Researcher: The target is a pyridoxamine 5'-phosphate oxidase putative domain-containing protein from an uncultured Spirochaetota bacterium: MRRGEREVRDKEALRDIIRSCDVCRVAFCTDSAPYIVPLSFGFSWDENLELYFHCALEGRKIDLMRSCDLVGFEMDSGQDLIKHEIACKWSTQYKSVIGAGRLRLIDDHEKKILYLNRIMEHYGYEGPGVYDPAVLRRTAVLRLDVTELSGKEKR

The starting design is an 88-residue minibinder: MSRRELRFLIRRIRRRARRVVRRILREHPESGESREELREKIVEAVFKLAEKFYPEIRKSTGPGVAAVIVFFLLNIFMYDINNLLQQQ

The predicted pose of the binder on its target:
Amino acid sequence: MRRGEREVRDKEALRDIIRSCDVCRVAFCTDSAPYIVPLSFGFSWDENLELYFHCALEGRKIDLMRSCDLVGFEMDSGQDLIKHEIACKWSTQYKSVIGAGRLRLIDDHEKKILYLNRIMEHYGYEGPGVYDPAVLRRTAVLRLDVTELSGKEKR
Amino acid sequence: MSRRELRFLIRRIRRRARRVVRRILREHPESGESREELREKIVEAVFKLAEKFYPEIRKSTGPGVAAVIVFFLLNIFMYDINNLLQQQ
């Protein structure tokens, strides 16, 4: 019963998986069960992978990251149920990335704009954004410096 | 969602935002509210309006794309609002 799952190690293949994902699910440390939040994201990957998020200034995730900046994350795309007349041959297609890293709140104005542009680019919006000061003041920008990364895909 | 469908949605939401802003301006013409206080009230109302449109956008795109579209729309709305406030 092999499912055709394989590890993805190639950086360009991993980049393509990340580019195809809609949300990044971030897992925050708590005293009990992890708190998981799906977030829109952007990224850049020169030497090290950096993920960028935007969210409200206040909330549980902001409080949690101040206590512990270590987070896990997952993202996936291309999930399809492939039905078969023989039940044990039903399967799913998917591509996924999991990892971990340290999450930081970005206060620097120019870095906030840069990272917001990376988020917008991920969803197909081009060029530097012009962001209203009132919207910027109400927006937190987070950077995840990725330290662990693995990918999988199933055809 | 097609580009045409998105443009139609954007126009509809901008029209709703203008109505909300004009109502707020109508309700406080003689108030002692500072321009900054009035602006913050308008910003809050526009953010609440964007929340109402998120589910519709999400159905057509997906949660990640929808959140970014809403963020982009908020910036467009603020451009419109600033112009309306200057025309007073």

How does it sit?

Modeller: Every structure and binding outcome here is computed rather than measured. The binder's third helix supplies most of the interface. Its beginning meets the target's Asp22, Val23 and Ser40. Further along, binder Val68, Phe71 and Phe72 cover a largely nonpolar target surface including Leu116, Met120 and Tyr123, while binder Asn75, Met78 and Asn82 reach the target's Asp132 loop. From the second helix, Arg39 forms a salt bridge with that aspartate, and Glu40, Val43, Glu44 and Phe47 gather around target Arg138.

Researcher: Call the best design so far the parent. What does A67S, in the third helix, do?

Modeller: It is predicted to improve binding, and this design becomes the parent. Binder Ala67 only grazes target Ser40 and His54, whereas serine hydrogen-bonds to Ser40. Gaining a polar partner plausibly outweighs the lost packing between binder Val68 and target Tyr125.

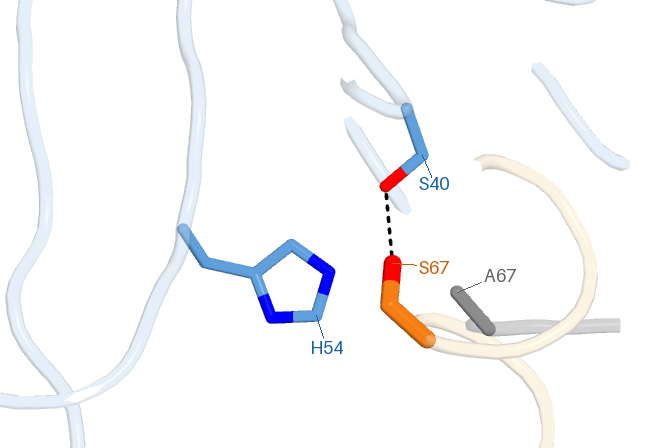
A67S beside target Ser40 and His54, with the old side chain gray, the new one orange and target residues blue. The close-ups each come from a single predicted structure, whose polar contacts are dashed; the text goes by what most predictions agree on, which may be fewer bonds.

Researcher: What about F47Y in the second helix with L74N in the third?

Modeller: The modelled interaction gets far weaker. In the parent, both residues rest against target Val135, and Phe47 also meets target Arg138. The new design has no reliable placement. Added polarity may suit the valine poorly, but neither swap can be blamed individually.

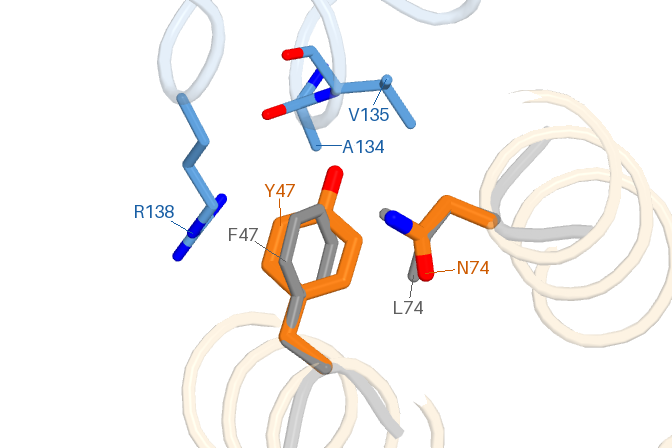
F47Y and L74N laid onto the parent's pose, near target Ala134, Val135 and Arg138.

Researcher: And E40L together with F71L?

Modeller: That design is predicted to bind far more weakly. Binder Glu40 pairs with target Arg138, and Phe71 nestles among target His54, Leu116, Met120, Tyr131, Val135 and Thr139. The leucines remove a charge and a broad ring. Either loss could matter, but the resulting pose is too uncertain to interpret.

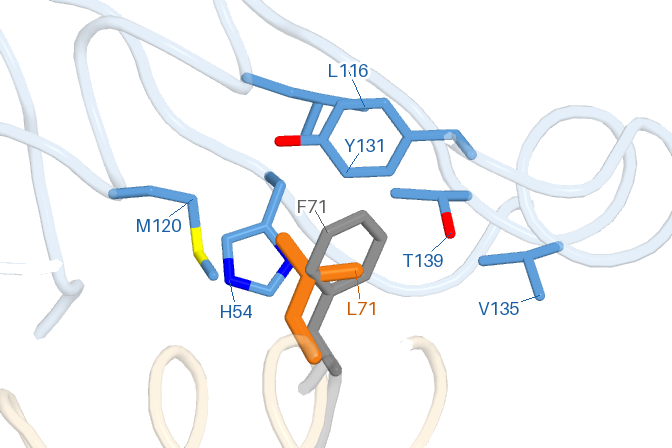
F71L among target His54, Leu116, Met120, Tyr131, Val135 and Thr139.

Researcher: How does N75Q fare?

Modeller: It is predicted to impair binding. Glutamine keeps the packing against target Tyr131 and Val135 but loses asparagine's hydrogen bond to the target backbone at Asp132. The extra methylene probably carries the amide out of position.

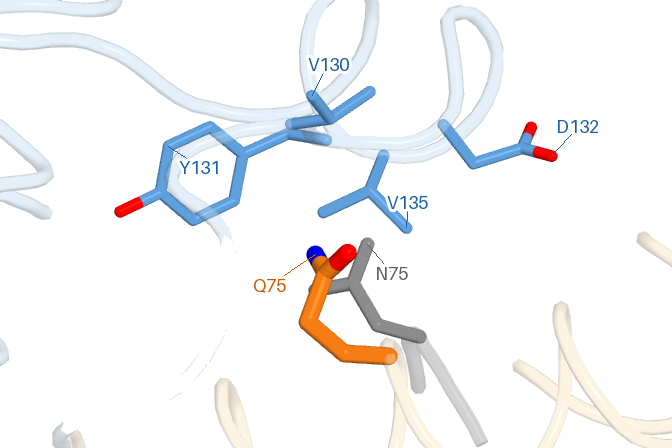
N75Q beside target Tyr131, Asp132 and Val135.

Researcher: What happens with V65K, early in the third helix?

Modeller: The modelled interaction gets stronger, so the parent now carries A67S and V65K. Lysine retains valine's contact with target Tyr123, adds Tyr125, and restores a backbone hydrogen bond to target Asp22 seen in the starting design. Its long hydrocarbon stem may suit those rings. Binder Leu6 and Ile69 also reach Tyr125, although Phe72 leaves it and Ser67 loses its bond to target Ser40.

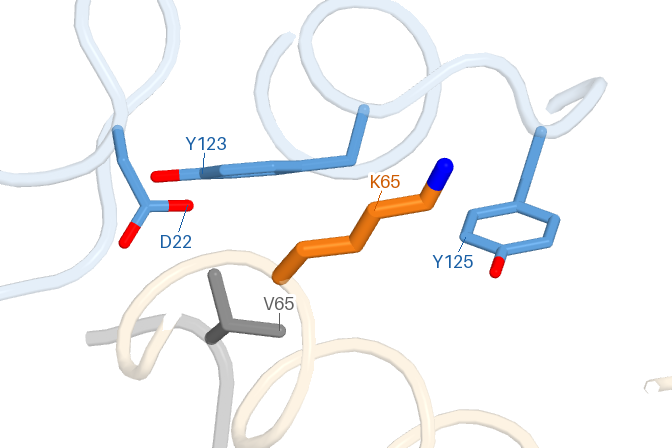
V65K near target Asp22, Tyr123 and Tyr125.

Researcher: And K65R at that same position?

Modeller: Predicted binding is about the same, so lysine stays. Arginine keeps the bond to target Asp22 and the packing on Tyr123. It gains a hydrogen bond to that tyrosine's backbone but gives up target Tyr125, apparently an even trade.

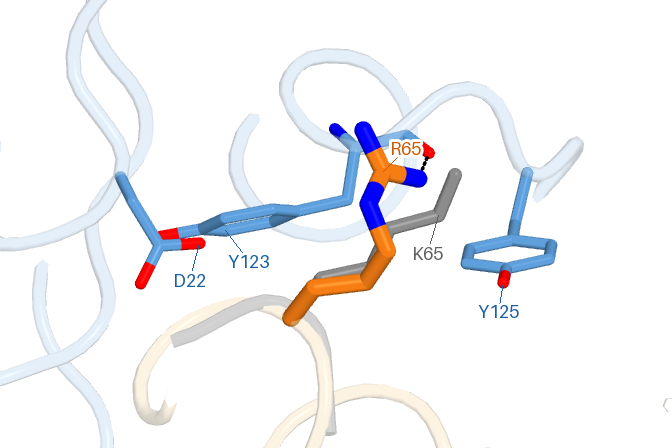
K65R near target Asp22, Tyr123 and Tyr125.

Researcher: What do F72I and M78H do together, further along the helix?

Modeller: They are predicted to impair binding severely. Isoleucine still meets target Met120 and adds Tyr125, while histidine keeps methionine's contact with target Asp132 and adds a hydrogen bond. Elsewhere, binder Leu74 gains target Val135, but binder Leu6 and Ile69 lose Tyr125, and Val43 loses target Arg138. These mixed changes do not readily explain so large a drop.

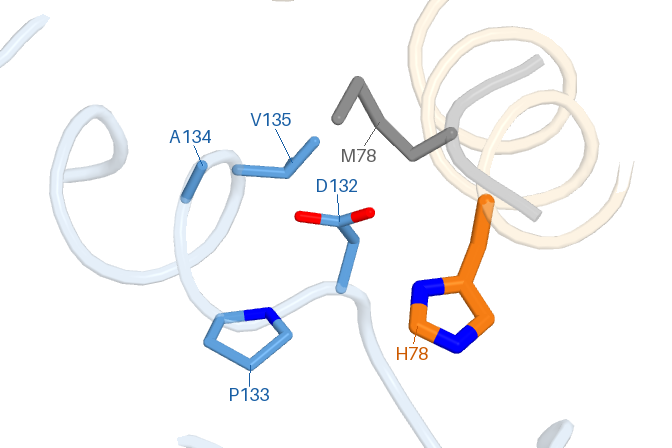
M78H beside target Asp132, Pro133, Ala134 and Val135.

Researcher: What about N75F?

Modeller: This design is predicted to bind much more weakly, and no dependable pose emerges. Phenylalanine's side chain cannot make Asn75's hydrogen bond to the backbone of target Asp132, and its bulk may crowd the loop. Together with N75Q, this suggests a need for a short polar side chain.

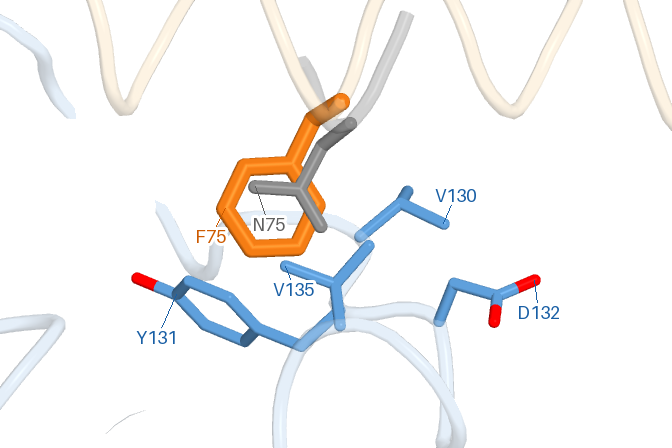
N75F with target Tyr131, Asp132 and Val135.

Researcher: Back on the second helix, how does R39K do?

Modeller: The modelled interaction is essentially unchanged, and the parent stays. In that parent, Arg39 only brushes target Asp132, and lysine finds no lasting partner, so there is probably little to lose. Binder Leu6, Lys65 and Ile69 also leave target Tyr125 at no evident cost.

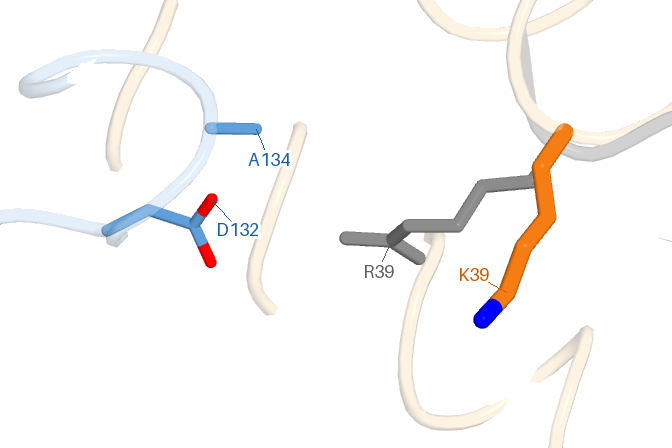
R39K with target Asp132 and Ala134.

Researcher: And V68F, in the third helix?

Modeller: The modelled interaction gets weaker. Phenylalanine touches target Met120, Tyr123 and Tyr125, as valine does, and adds a backbone hydrogen bond to target Ser40. The beginning of the helix gains contacts too, but binder Gly64 loses its bond to target Asp22, and binder Leu6 and Val43 lose packing. The larger ring may shift how the binder sits.

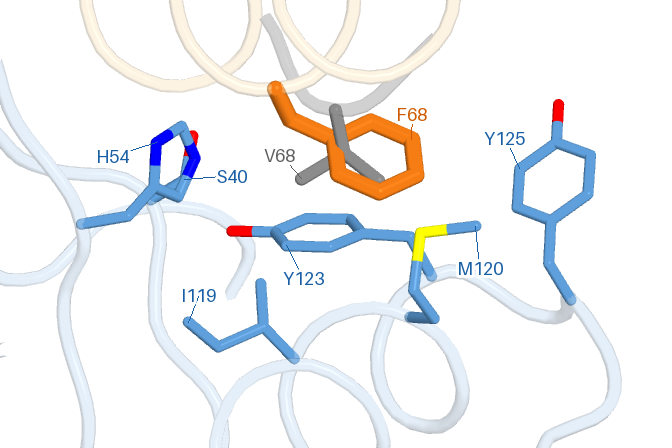
V68F among target Ser40, Met120, Tyr123 and Tyr125.

Researcher: What does F71Y do?

Modeller: It leaves predicted binding about level and is not carried forward. Tyrosine preserves most of phenylalanine's packing and hydrogen-bonds to target Thr139, but loses target Met120. The site seems to accommodate a hydroxyl without rewarding it.

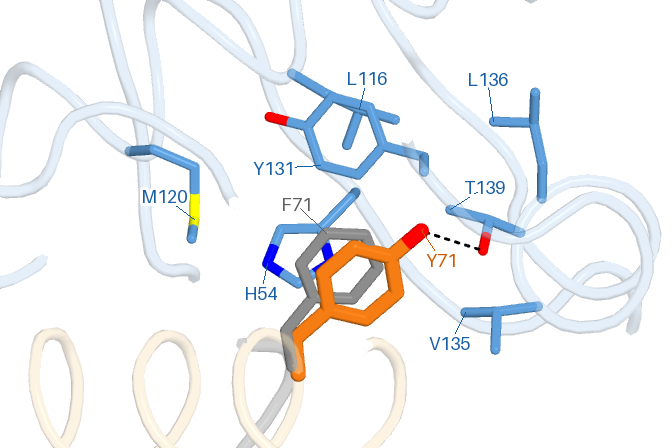
F71Y among target His54, Leu116, Met120, Tyr131, Val135 and Thr139.

Researcher: How about P63G with L74I, both in the third helix?

Modeller: The pair is predicted to impair binding. Glycine replaces proline's faint contact with target Asp22 and Val23 with a backbone hydrogen bond to Asp22, and isoleucine meets target Val135 more fully than leucine. Binder Phe71, however, loses target Met120. Flexible glycine might loosen the start of the helix, though the swaps' effects cannot be separated.

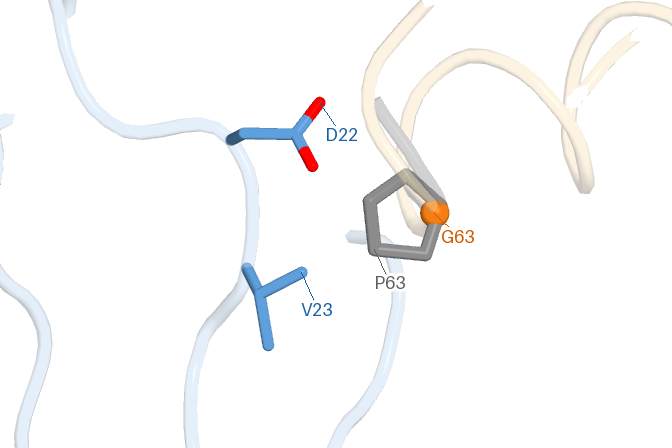
P63G beside target Asp22 and Val23.

Researcher: And F71M?

Modeller: This design is predicted to bind about as tightly as the parent, which is retained. Methionine keeps target His54, Tyr131 and Val135 but loses Leu116, Met120 and Thr139. Meanwhile, binder Lys65 loses its bond to target Asp22, and binder Ser67 gains bonds to target Ser40 and His54, perhaps compensating. An aromatic ring appears dispensable here.

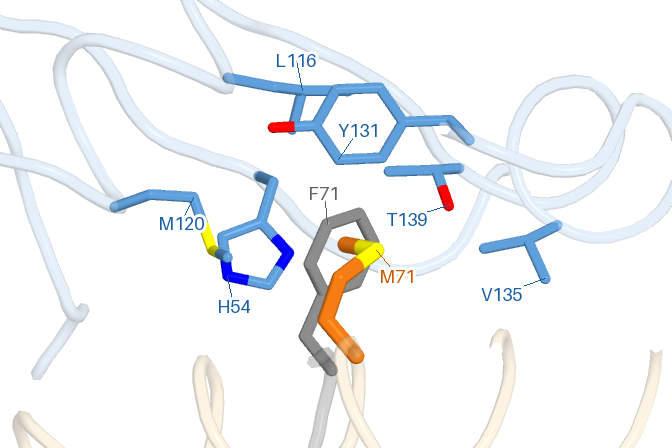
F71M among target His54, Leu116, Met120, Tyr131, Val135 and Thr139.

Researcher: What comes of R39F with S67D?

Modeller: The design is predicted to bind more tightly and becomes the parent. Both old residues make only glancing contact. Now Phe39 rests on target Ala134, a suitably nonpolar partner, and Asp67 hydrogen-bonds to target Ser40 and His54, both able to donate to a carboxylate. Binder Lys65 loses target Tyr125, and Phe71 loses target Met120. Either swap, or both, could supply the gain.

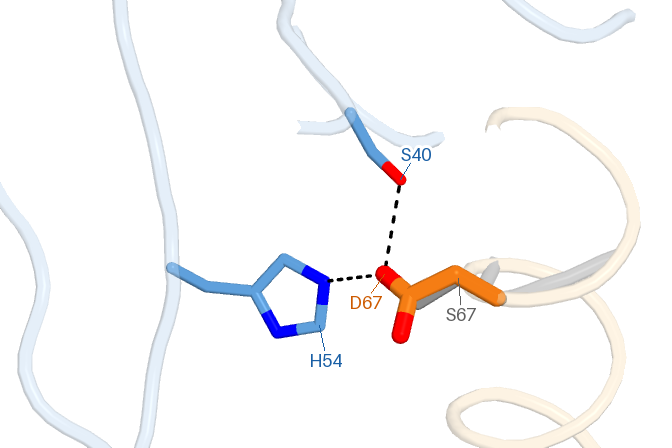
S67D beside target Ser40 and His54.

Researcher: And F47Y with P63A?

Modeller: The modelled interaction gets much weaker. Tyr47 keeps target Arg138 but loses Val135, and Ala63 gives up proline's contact with target Val23. Both designs containing F47Y fare poorly, as do both lacking Pro63, but neither position is ever changed alone.

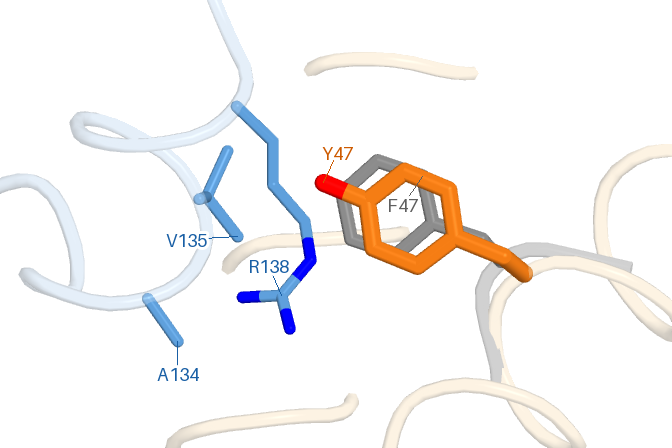
F47Y near target Ala134, Val135 and Arg138.

Researcher: Which design is best overall?

Modeller: The one carrying R39F, V65K and A67D, the last reached through serine. It is predicted to bind far more tightly than the starting design, with a confidently modelled interface: MSRRELRFLIRRIRRRARRVVRRILREHPESGESREELFEKIVEAVFKLAEKFYPEIRKSTGPGKADVIVFFLLNIFMYDINNLLQQQ

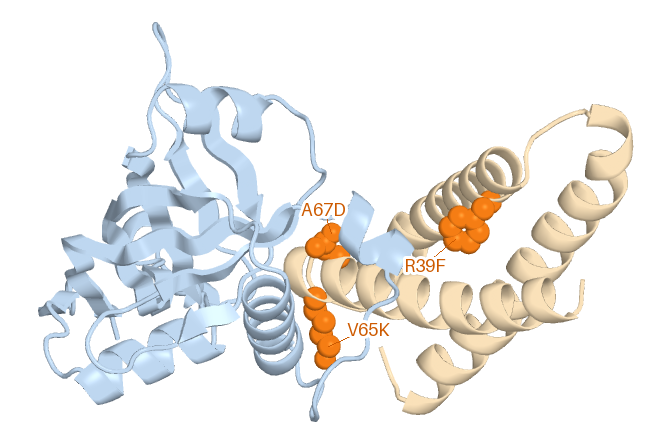
The final complex, with the target pale blue, the binder pale orange and side chains that differ from the start as orange spheres.

Researcher: So what does this target want from a binder?

Modeller: The predictions favor a helix with a nonpolar middle and hydrogen bonds on either side. In the middle, compact Val68 and aromatic Phe72 cover target Met120, while position 71 accepts phenylalanine, tyrosine or methionine against target His54, Tyr131 and Val135. On one side, the backbones of binder Gly64 and Lys65 bond to target Asp22, a long lysine or arginine at 65 lies against target Tyr123, and a short hydrogen-bonding residue at 67 faces target Ser40 and His54. On the other, binder Asn75 bonds to the target backbone at Asp132. The second helix adds Phe39 against target Ala134, with Glu40, Val43 and Phe47 around target Arg138.

The predictions argue against enlarging binder Val68 or Asn75. Less certainly, because those swaps come in pairs, they also disfavor adding polarity at 47 and 74 or replacing Glu40, Pro63, Phe72 or Met78.